The target was a putative NAD(P)H nitroreductase from Acetobacteraceae.

Target sequence: MMNTLDALLSRASASVLQDPAPEGEALRQILETGLRAPDHGHLRPWQFILIRGEARARWAEAVVAATLARDPETPPGLLQKRRTRINGVPLIVALGVRVKAGKIPEVEQLLSAGAAAMNMLNAAHALGFGGIWVTGANAYDPALVTALGLAPEDRLAGFLYLGTPAEPRPTPRRPALDEHLSEWTGVPAPA

Starting minibinder sequence: MEKHKKRLKLAKELFPEDKELLDEIYANATTEEKAEKAYNWLVDYIYEQYMMAYDEILKKFEKFD

This is the structural model for those sequences.
């Protein structure tokens, strides 16, 4: 069993995925880690929507229809590449956010969905799977939001693609911590 | 227009298996505006195919901006 720090520090996104997808107890565990996300106001805004098997073909066509609605000039070859990609993903998890009205800002509800996504990616990695979190125009398209059964005011935080990495992933090169770290010590004295 | 010819050339070098698709992306790139639209489609293609290396690959194209 990989310890927690090893999993968190060794995970790298894997975009080339093959079968098997997480399923059964492994999938249950991955999804349950998403429910541990911090959630201001205890709103529980997450809605994980599984797209797998033959449903991927219907999802691919919904994405193609939405792409053409946004840009009717999209080359047919790009649409076909997108169909092929979607149908090749072992498991797609749409990260729905059922936005709750009230004093908790929508951005915090989306941040909670992001925390859920990160938990699920780390859990998948610890269980020997891999994945990637994708967004793009499809995550912001109202037609795809409603196609997934969400309300018009709801959001997508994106999609997790999960499966077995086709190749071992190299250890990711980390950014230098010093470039992303400072210590606040008060207001500097005037020059 | 010269930067867009260089963009297409580099894309074909990086993705030789998709030369026909890359030509299709740029098929109507006869004006600066249409060529920039074609570049946006190329960026989408790159993002969808190579998400892990997305930023590093895209940097090679940005030298033509």

All structures and outcomes were computed rather than measured, with each effect judged by comparing predicted interfaces.

The first step changed Glu24 to Asn in helix 2 of the binder, and the variant ranked lower than the starting design. The edit removed a negative charge, but neither sequence could be placed reliably on the target, so no contact explained the difference. The starting design remained the parent sequence, the best design so far and the basis for the next edit.

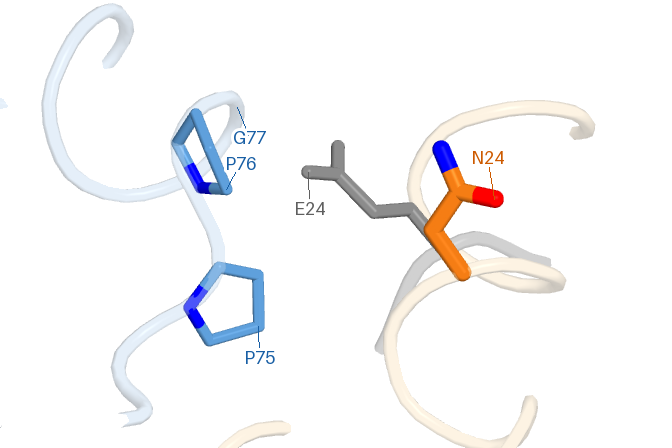
Binder edit Glu24 to Asn, with the old side chain in gray, the new one in orange and target Pro75, Pro76 and Gly77 in blue. Throughout, dashed lines are the polar contacts of just the one model drawn; only those that persist from model to model count as bonds in the text.

Changing Tyr47 to Leu and Glu48 to Tyr, both in binder helix 3, left the ranking about the same. Together these edits removed a carboxylate and shifted an aromatic ring along by one position. The binding mode was still uncertain, and neither edit was kept.

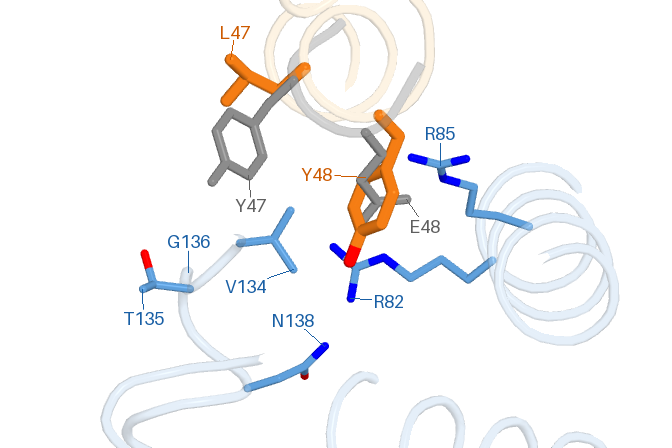
Binder edits Tyr47 to Leu and Glu48 to Tyr, with target Arg82, Arg85, Val134, Thr135, Gly136 and Asn138.

The binder edit Glu24 to Val was disfavored by the calculation and was dropped. Like asparagine, valine is uncharged and less suited to a helix than glutamate. Either property may have mattered, although there was no dependable pose to interpret.

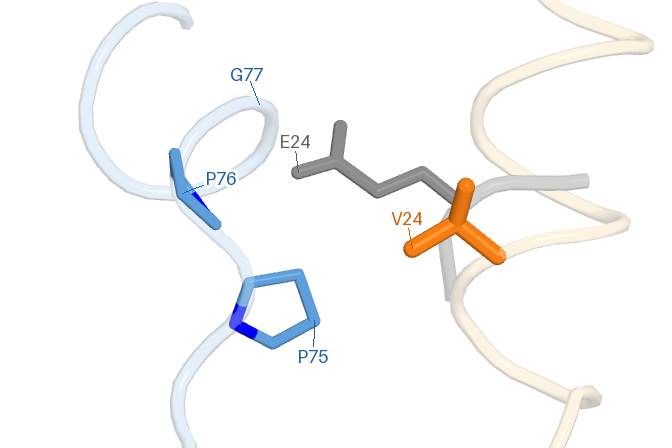
Binder edit Glu24 to Val, with target Pro75, Pro76 and Gly77.

With Glu48 to Asp in helix 3, the binder ranked higher, and this variant became the parent sequence. A defined pose emerged, in which Asp48 formed a salt bridge with target Arg82 and a backbone hydrogen bond to target Arg85. Aspartate carries the same charge on a shorter, less flexible side chain, which may have fitted better against this basic target helix.

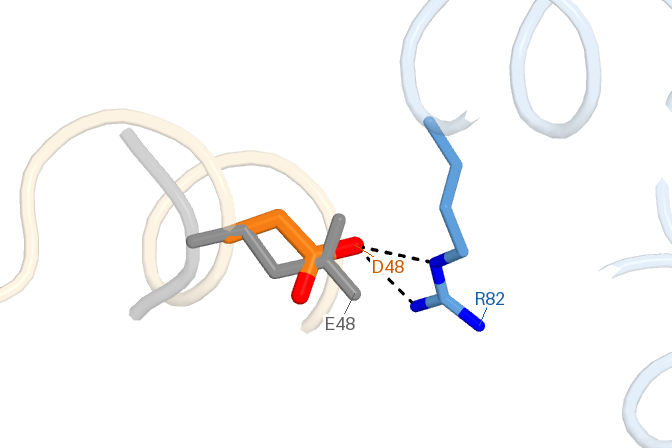
Binder edit Glu48 to Asp, with target Arg82.

The next step combined Ile25 to Leu in helix 2 with Met52 to Glu in the loop after helix 3, and predicted affinity increased greatly. Where Ile25 had only grazed target Pro75, Leu25 rested against both Pro75 and Leu78, suggesting a better fit to this nonpolar patch. Met52 had lain against target Ser13, whereas Glu52 contacted target Ser15 and formed hydrogen bonds to its backbone and side chain, a role well suited to a carboxylate. Elsewhere, binder Asp44 gained a salt bridge with target Arg82, and binder Met51 settled against target Ser15 and Arg85. The contributions of the two edits could not be separated, and both were carried forward.

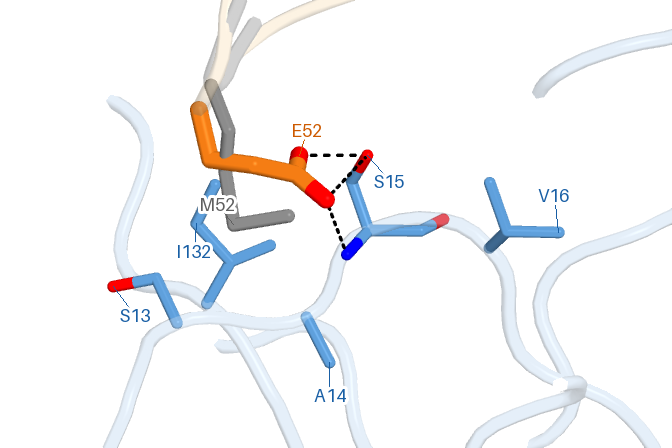
Binder edit Met52 to Glu, with target Ser13, Ala14, Ser15, Val16 and Ile132.

Reverting binder Asp48 to Glu was computed to be unfavorable. Glu48 kept the salt bridge with target Arg82 and the backbone hydrogen bond to target Arg85, and even added packing against Arg82. However, binder Met51 lost contact with target Tyr161, so the longer side chain may have displaced the neighboring binder loop. Asp48 was retained.

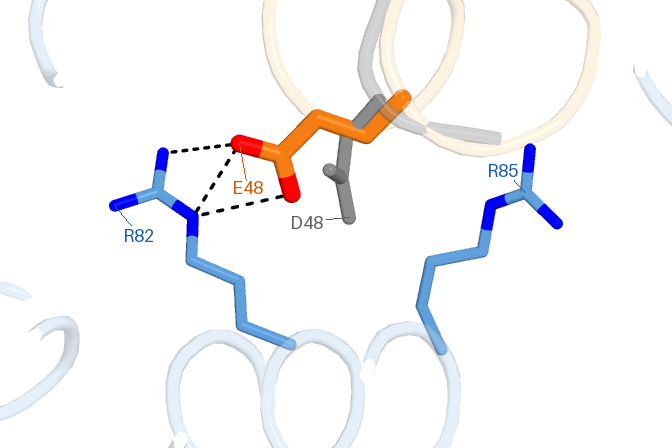
Binder edit Asp48 to Glu, with target Arg82 and Arg85.

Leu8 to Tyr, in binder helix 1, made no appreciable difference to the ranking. Neither the aliphatic side chain nor the larger aromatic one engaged the target consistently, and the parent sequence was unchanged.

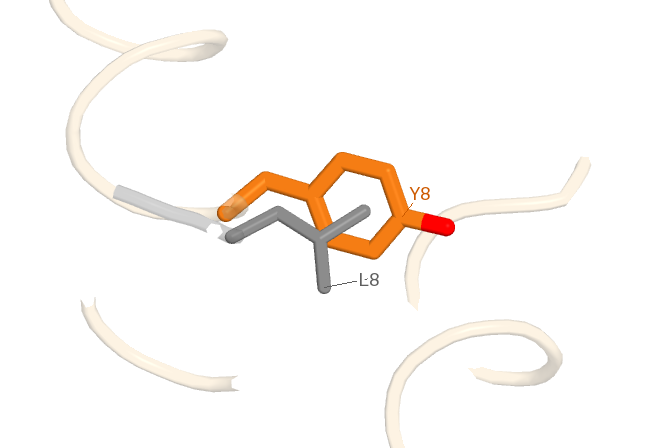
Binder edit Leu8 to Tyr, with no target residue near enough to be shown.

Ile57 to Leu, in binder helix 4, was also computed to be neutral and was not adopted. The edit preserved size and hydrophobicity at a position that made no lasting target contact with either residue.

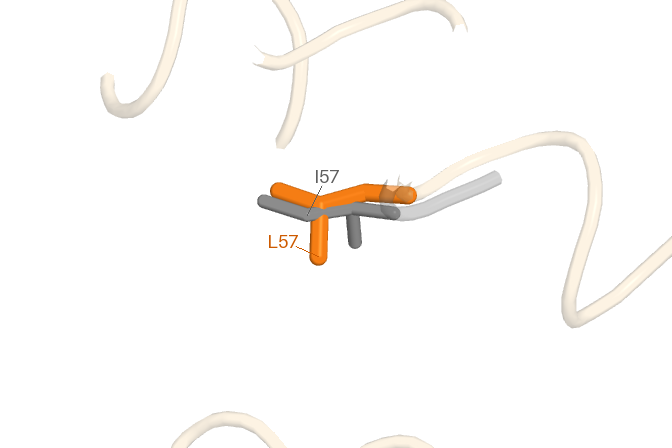
Binder edit Ile57 to Leu, with no target residue within drawing distance.

When Lys5 was changed to Leu in helix 1, the binder ranked far worse, and the edit was rejected. Neither residue made persistent contact with the target, yet the interface shifted. Binder Leu25 lost its contact with target Leu78, which binder Tyr45 now touched, and binder Asp48 lost its salt bridge with target Arg82. The effect was presumably indirect, perhaps because replacing a charged residue with a hydrophobic one altered how the binder helices packed.

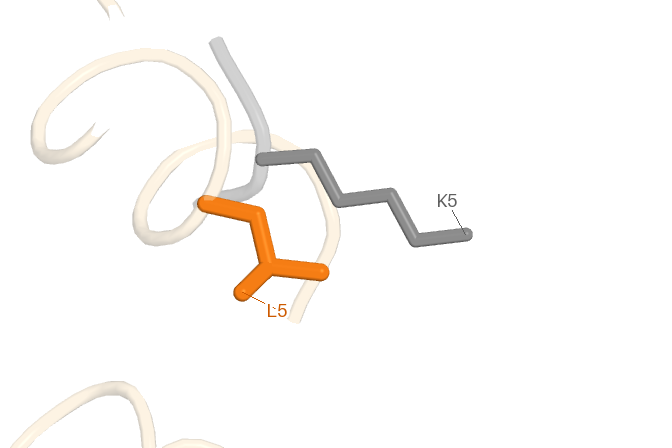
Binder edit Lys5 to Leu, with no target residue close enough to appear.

Pairing Lys5 to Leu with Ala27 to Lys, in the loop after binder helix 2, was strongly disfavored, and neither edit was kept. Neither position held a stable target contact before or after. Binder Tyr45 again took the place of Leu25 on target Leu78, while binder Met51 withdrew from target Ser15 and Arg85. Because Lys5 to Leu had caused a large decline alone, Lys27 evidently failed to rescue it, but its own effect was unresolved.

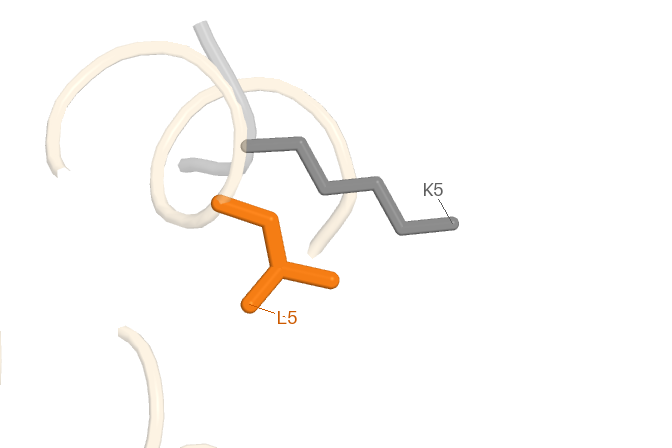
Binder edit Lys5 to Leu in the paired variant, with no target residue near enough to be drawn.

Glu24 to Lys in binder helix 2 sharply decreased the predicted affinity. In the parent sequence, Glu24 lay against target Pro75 and formed a hydrogen bond to the backbone of target Gly77. Lys24 sustained neither interaction, and binder Leu25, Asp44 and Met51 lost their contacts with target Leu78, Arg82 and Arg85, respectively. A lysine side chain cannot accept a hydrogen bond from a backbone amide. Together with the asparagine and valine results, this suggested a need for both the reach and the carboxylate of glutamate, which was retained.

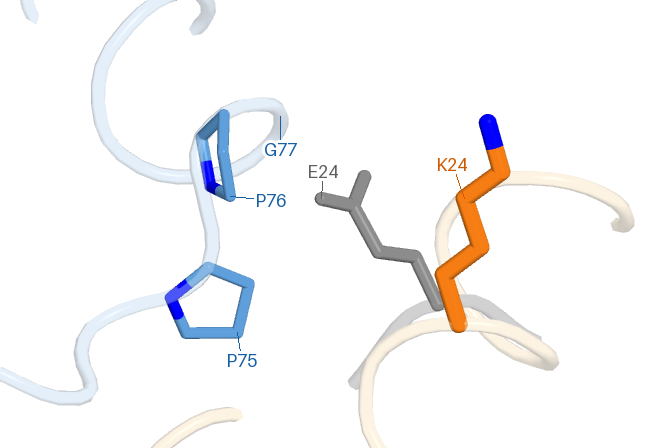
Binder edit Glu24 to Lys, with target Pro75, Pro76 and Gly77.

A binder carrying Leu21 to Arg in helix 2 and Asp48 to Phe in helix 3 ranked far lower and was discarded. Leu21 had packed against target Gly77 and Lys81, and Asp48 had paired with target Arg82, but the variant no longer adopted a reliable pose. A positive charge near Lys81 and the loss of the acid facing Arg82 were both plausible causes, and this step did not distinguish them.

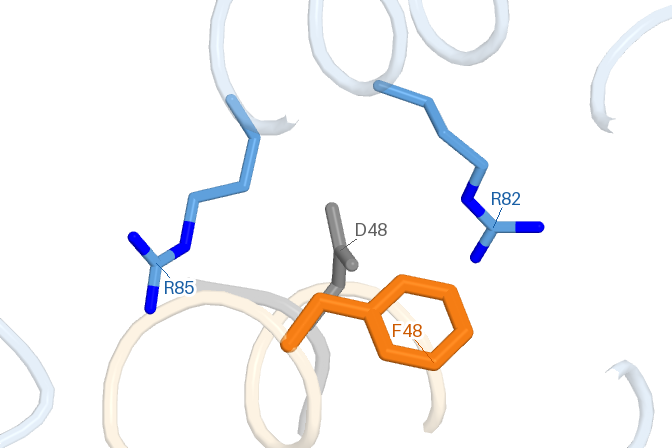
Binder edit Asp48 to Phe, superimposed on the pose of the parent sequence, with target Arg82 and Arg85.

The single binder edit Leu21 to Thr ranked worse than the parent sequence. Thr21 still touched target Gly77 but no longer packed against target Lys81. The shorter, more polar side chain probably could not cover the aliphatic part of that lysine, and Leu21 stayed in place.

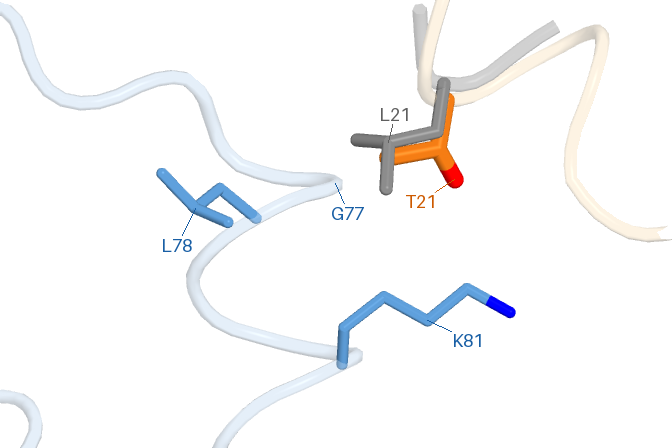
Binder edit Leu21 to Thr, with target Gly77, Leu78 and Lys81.

Asp18 to Arg, in the loop before binder helix 2, together with Asp44 to Trp in helix 3, was computed to be highly unfavorable. The salt bridge from Asp18 to target Lys81 gave way to a close approach of positive charges, and Trp44 only brushed target Arg82, with which Asp44 had formed an ion pair. Binder Tyr45 gained contact with target Leu78. Lost charge complementarity was the likely cause, although it could not be apportioned between the edits, and both were dropped.

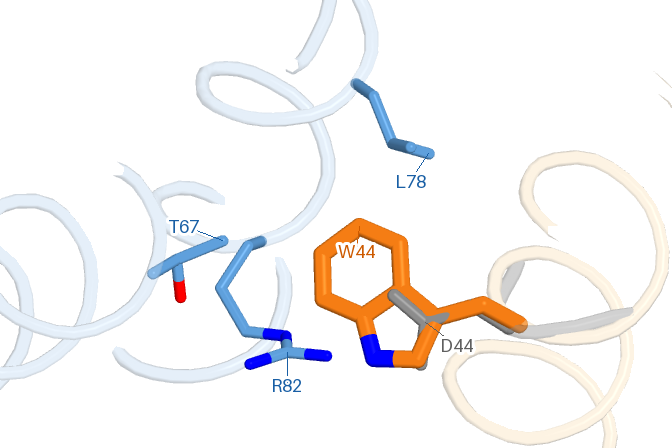
Binder edit Asp44 to Trp, with target Thr67, Leu78 and Arg82.

After the binder edits Asp18 to Thr and Leu25 to Met, predicted affinity decreased steeply. Neutral Thr18 could not maintain the salt bridge with target Lys81, and the more flexible Met25 made only glancing contact with target Pro75 and Leu78. Binder Tyr45 again met target Leu78. Either the electrostatic loss or the looser packing could have been responsible, and the parent sequence was kept.

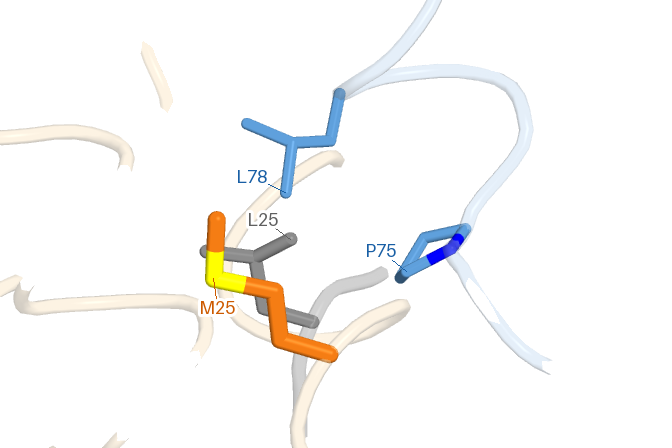
Binder edit Leu25 to Met, with target Pro75 and Leu78.

Tyr50 to His, in the loop after binder helix 3, was favored by the calculation and entered the parent sequence. Neither residue contacted the target consistently, but the neighboring positions gained interactions. Binder Asp48 now packed against target Arg85, and binder Gln49 formed a hydrogen bond to the backbone of target Lys81. The smaller, more polar ring may have let the end of helix 3 sit closer to the target.

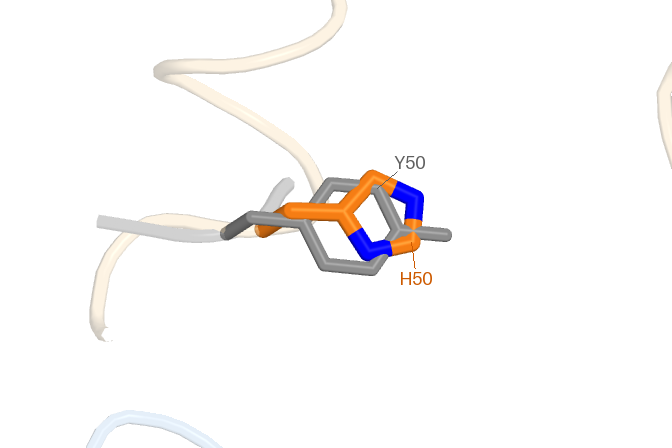
Binder edit Tyr50 to His, with no target residue close enough to be shown.

Met51 to Tyr, in the same binder loop, ranked about level with the new parent sequence and was not adopted. Met51 had nestled among target Ser15, Arg85, Ile132, Val134 and Tyr161, whereas the more rigid Tyr51 kept only Ile132. The contacts did not explain why this loss was tolerated.

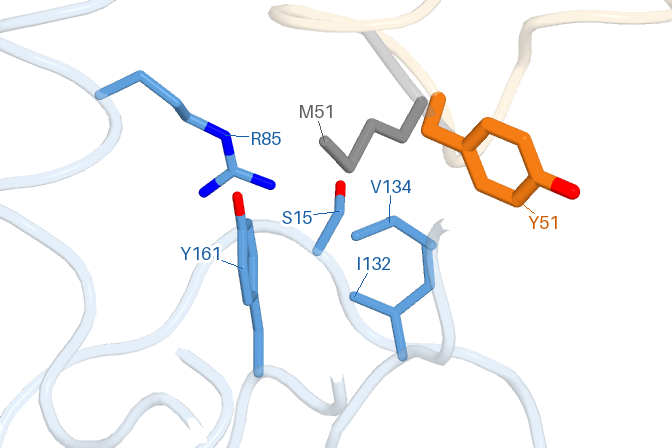
Binder edit Met51 to Tyr, with target Ser15, Arg85, Ile132, Val134 and Tyr161.

The best design overall carried Ile25 to Leu, Glu48 to Asp, Tyr50 to His and Met52 to Glu. It ranked far higher than the starting design, and its interface was predicted with confidence.

Final sequence: MEKHKKRLKLAKELFPEDKELLDELYANATTEEKAEKAYNWLVDYIYDQHMEAYDEILKKFEKFD

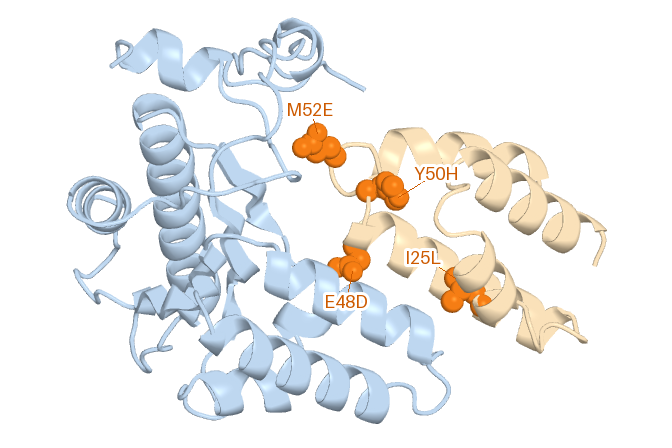
The final complex, with the target in pale blue, the binder in pale orange and side chains that differ from the start as orange spheres.

Taken together, the predictions favored a binder that offered acids to the target's basic helix, with Asp18 facing target Lys81, and Asp44 and Asp48 facing target Arg82. Along target Pro75 to Lys81, they favored leucines at binder positions 21 and 25 for packing and glutamate at position 24 for a hydrogen bond to the target backbone. Binder Glu52, introduced only alongside Leu25, hydrogen-bonded to target Ser15 and paired with target Arg169. Nearby, binder Met51 supplied nonpolar packing, though tyrosine was tolerated, and His50 appeared to help indirectly. Other binder contacts were not tested individually: Lys37 paired with target Asp71 and Glu73, Trp41 hydrogen-bonded to target Asp71 and covered target Glu73, Thr74, Pro75 and Leu78, and Tyr47 and Gln49 hydrogen-bonded to the target backbone at Thr135 and Lys81, respectively. In the binder, the predictions argued against replacing Glu24, lengthening Asp48, shortening Leu21 to threonine, and combinations that removed acids or added positive charge opposite the basic helix. They also disfavored leucine at position 5, even though it lay outside the interface.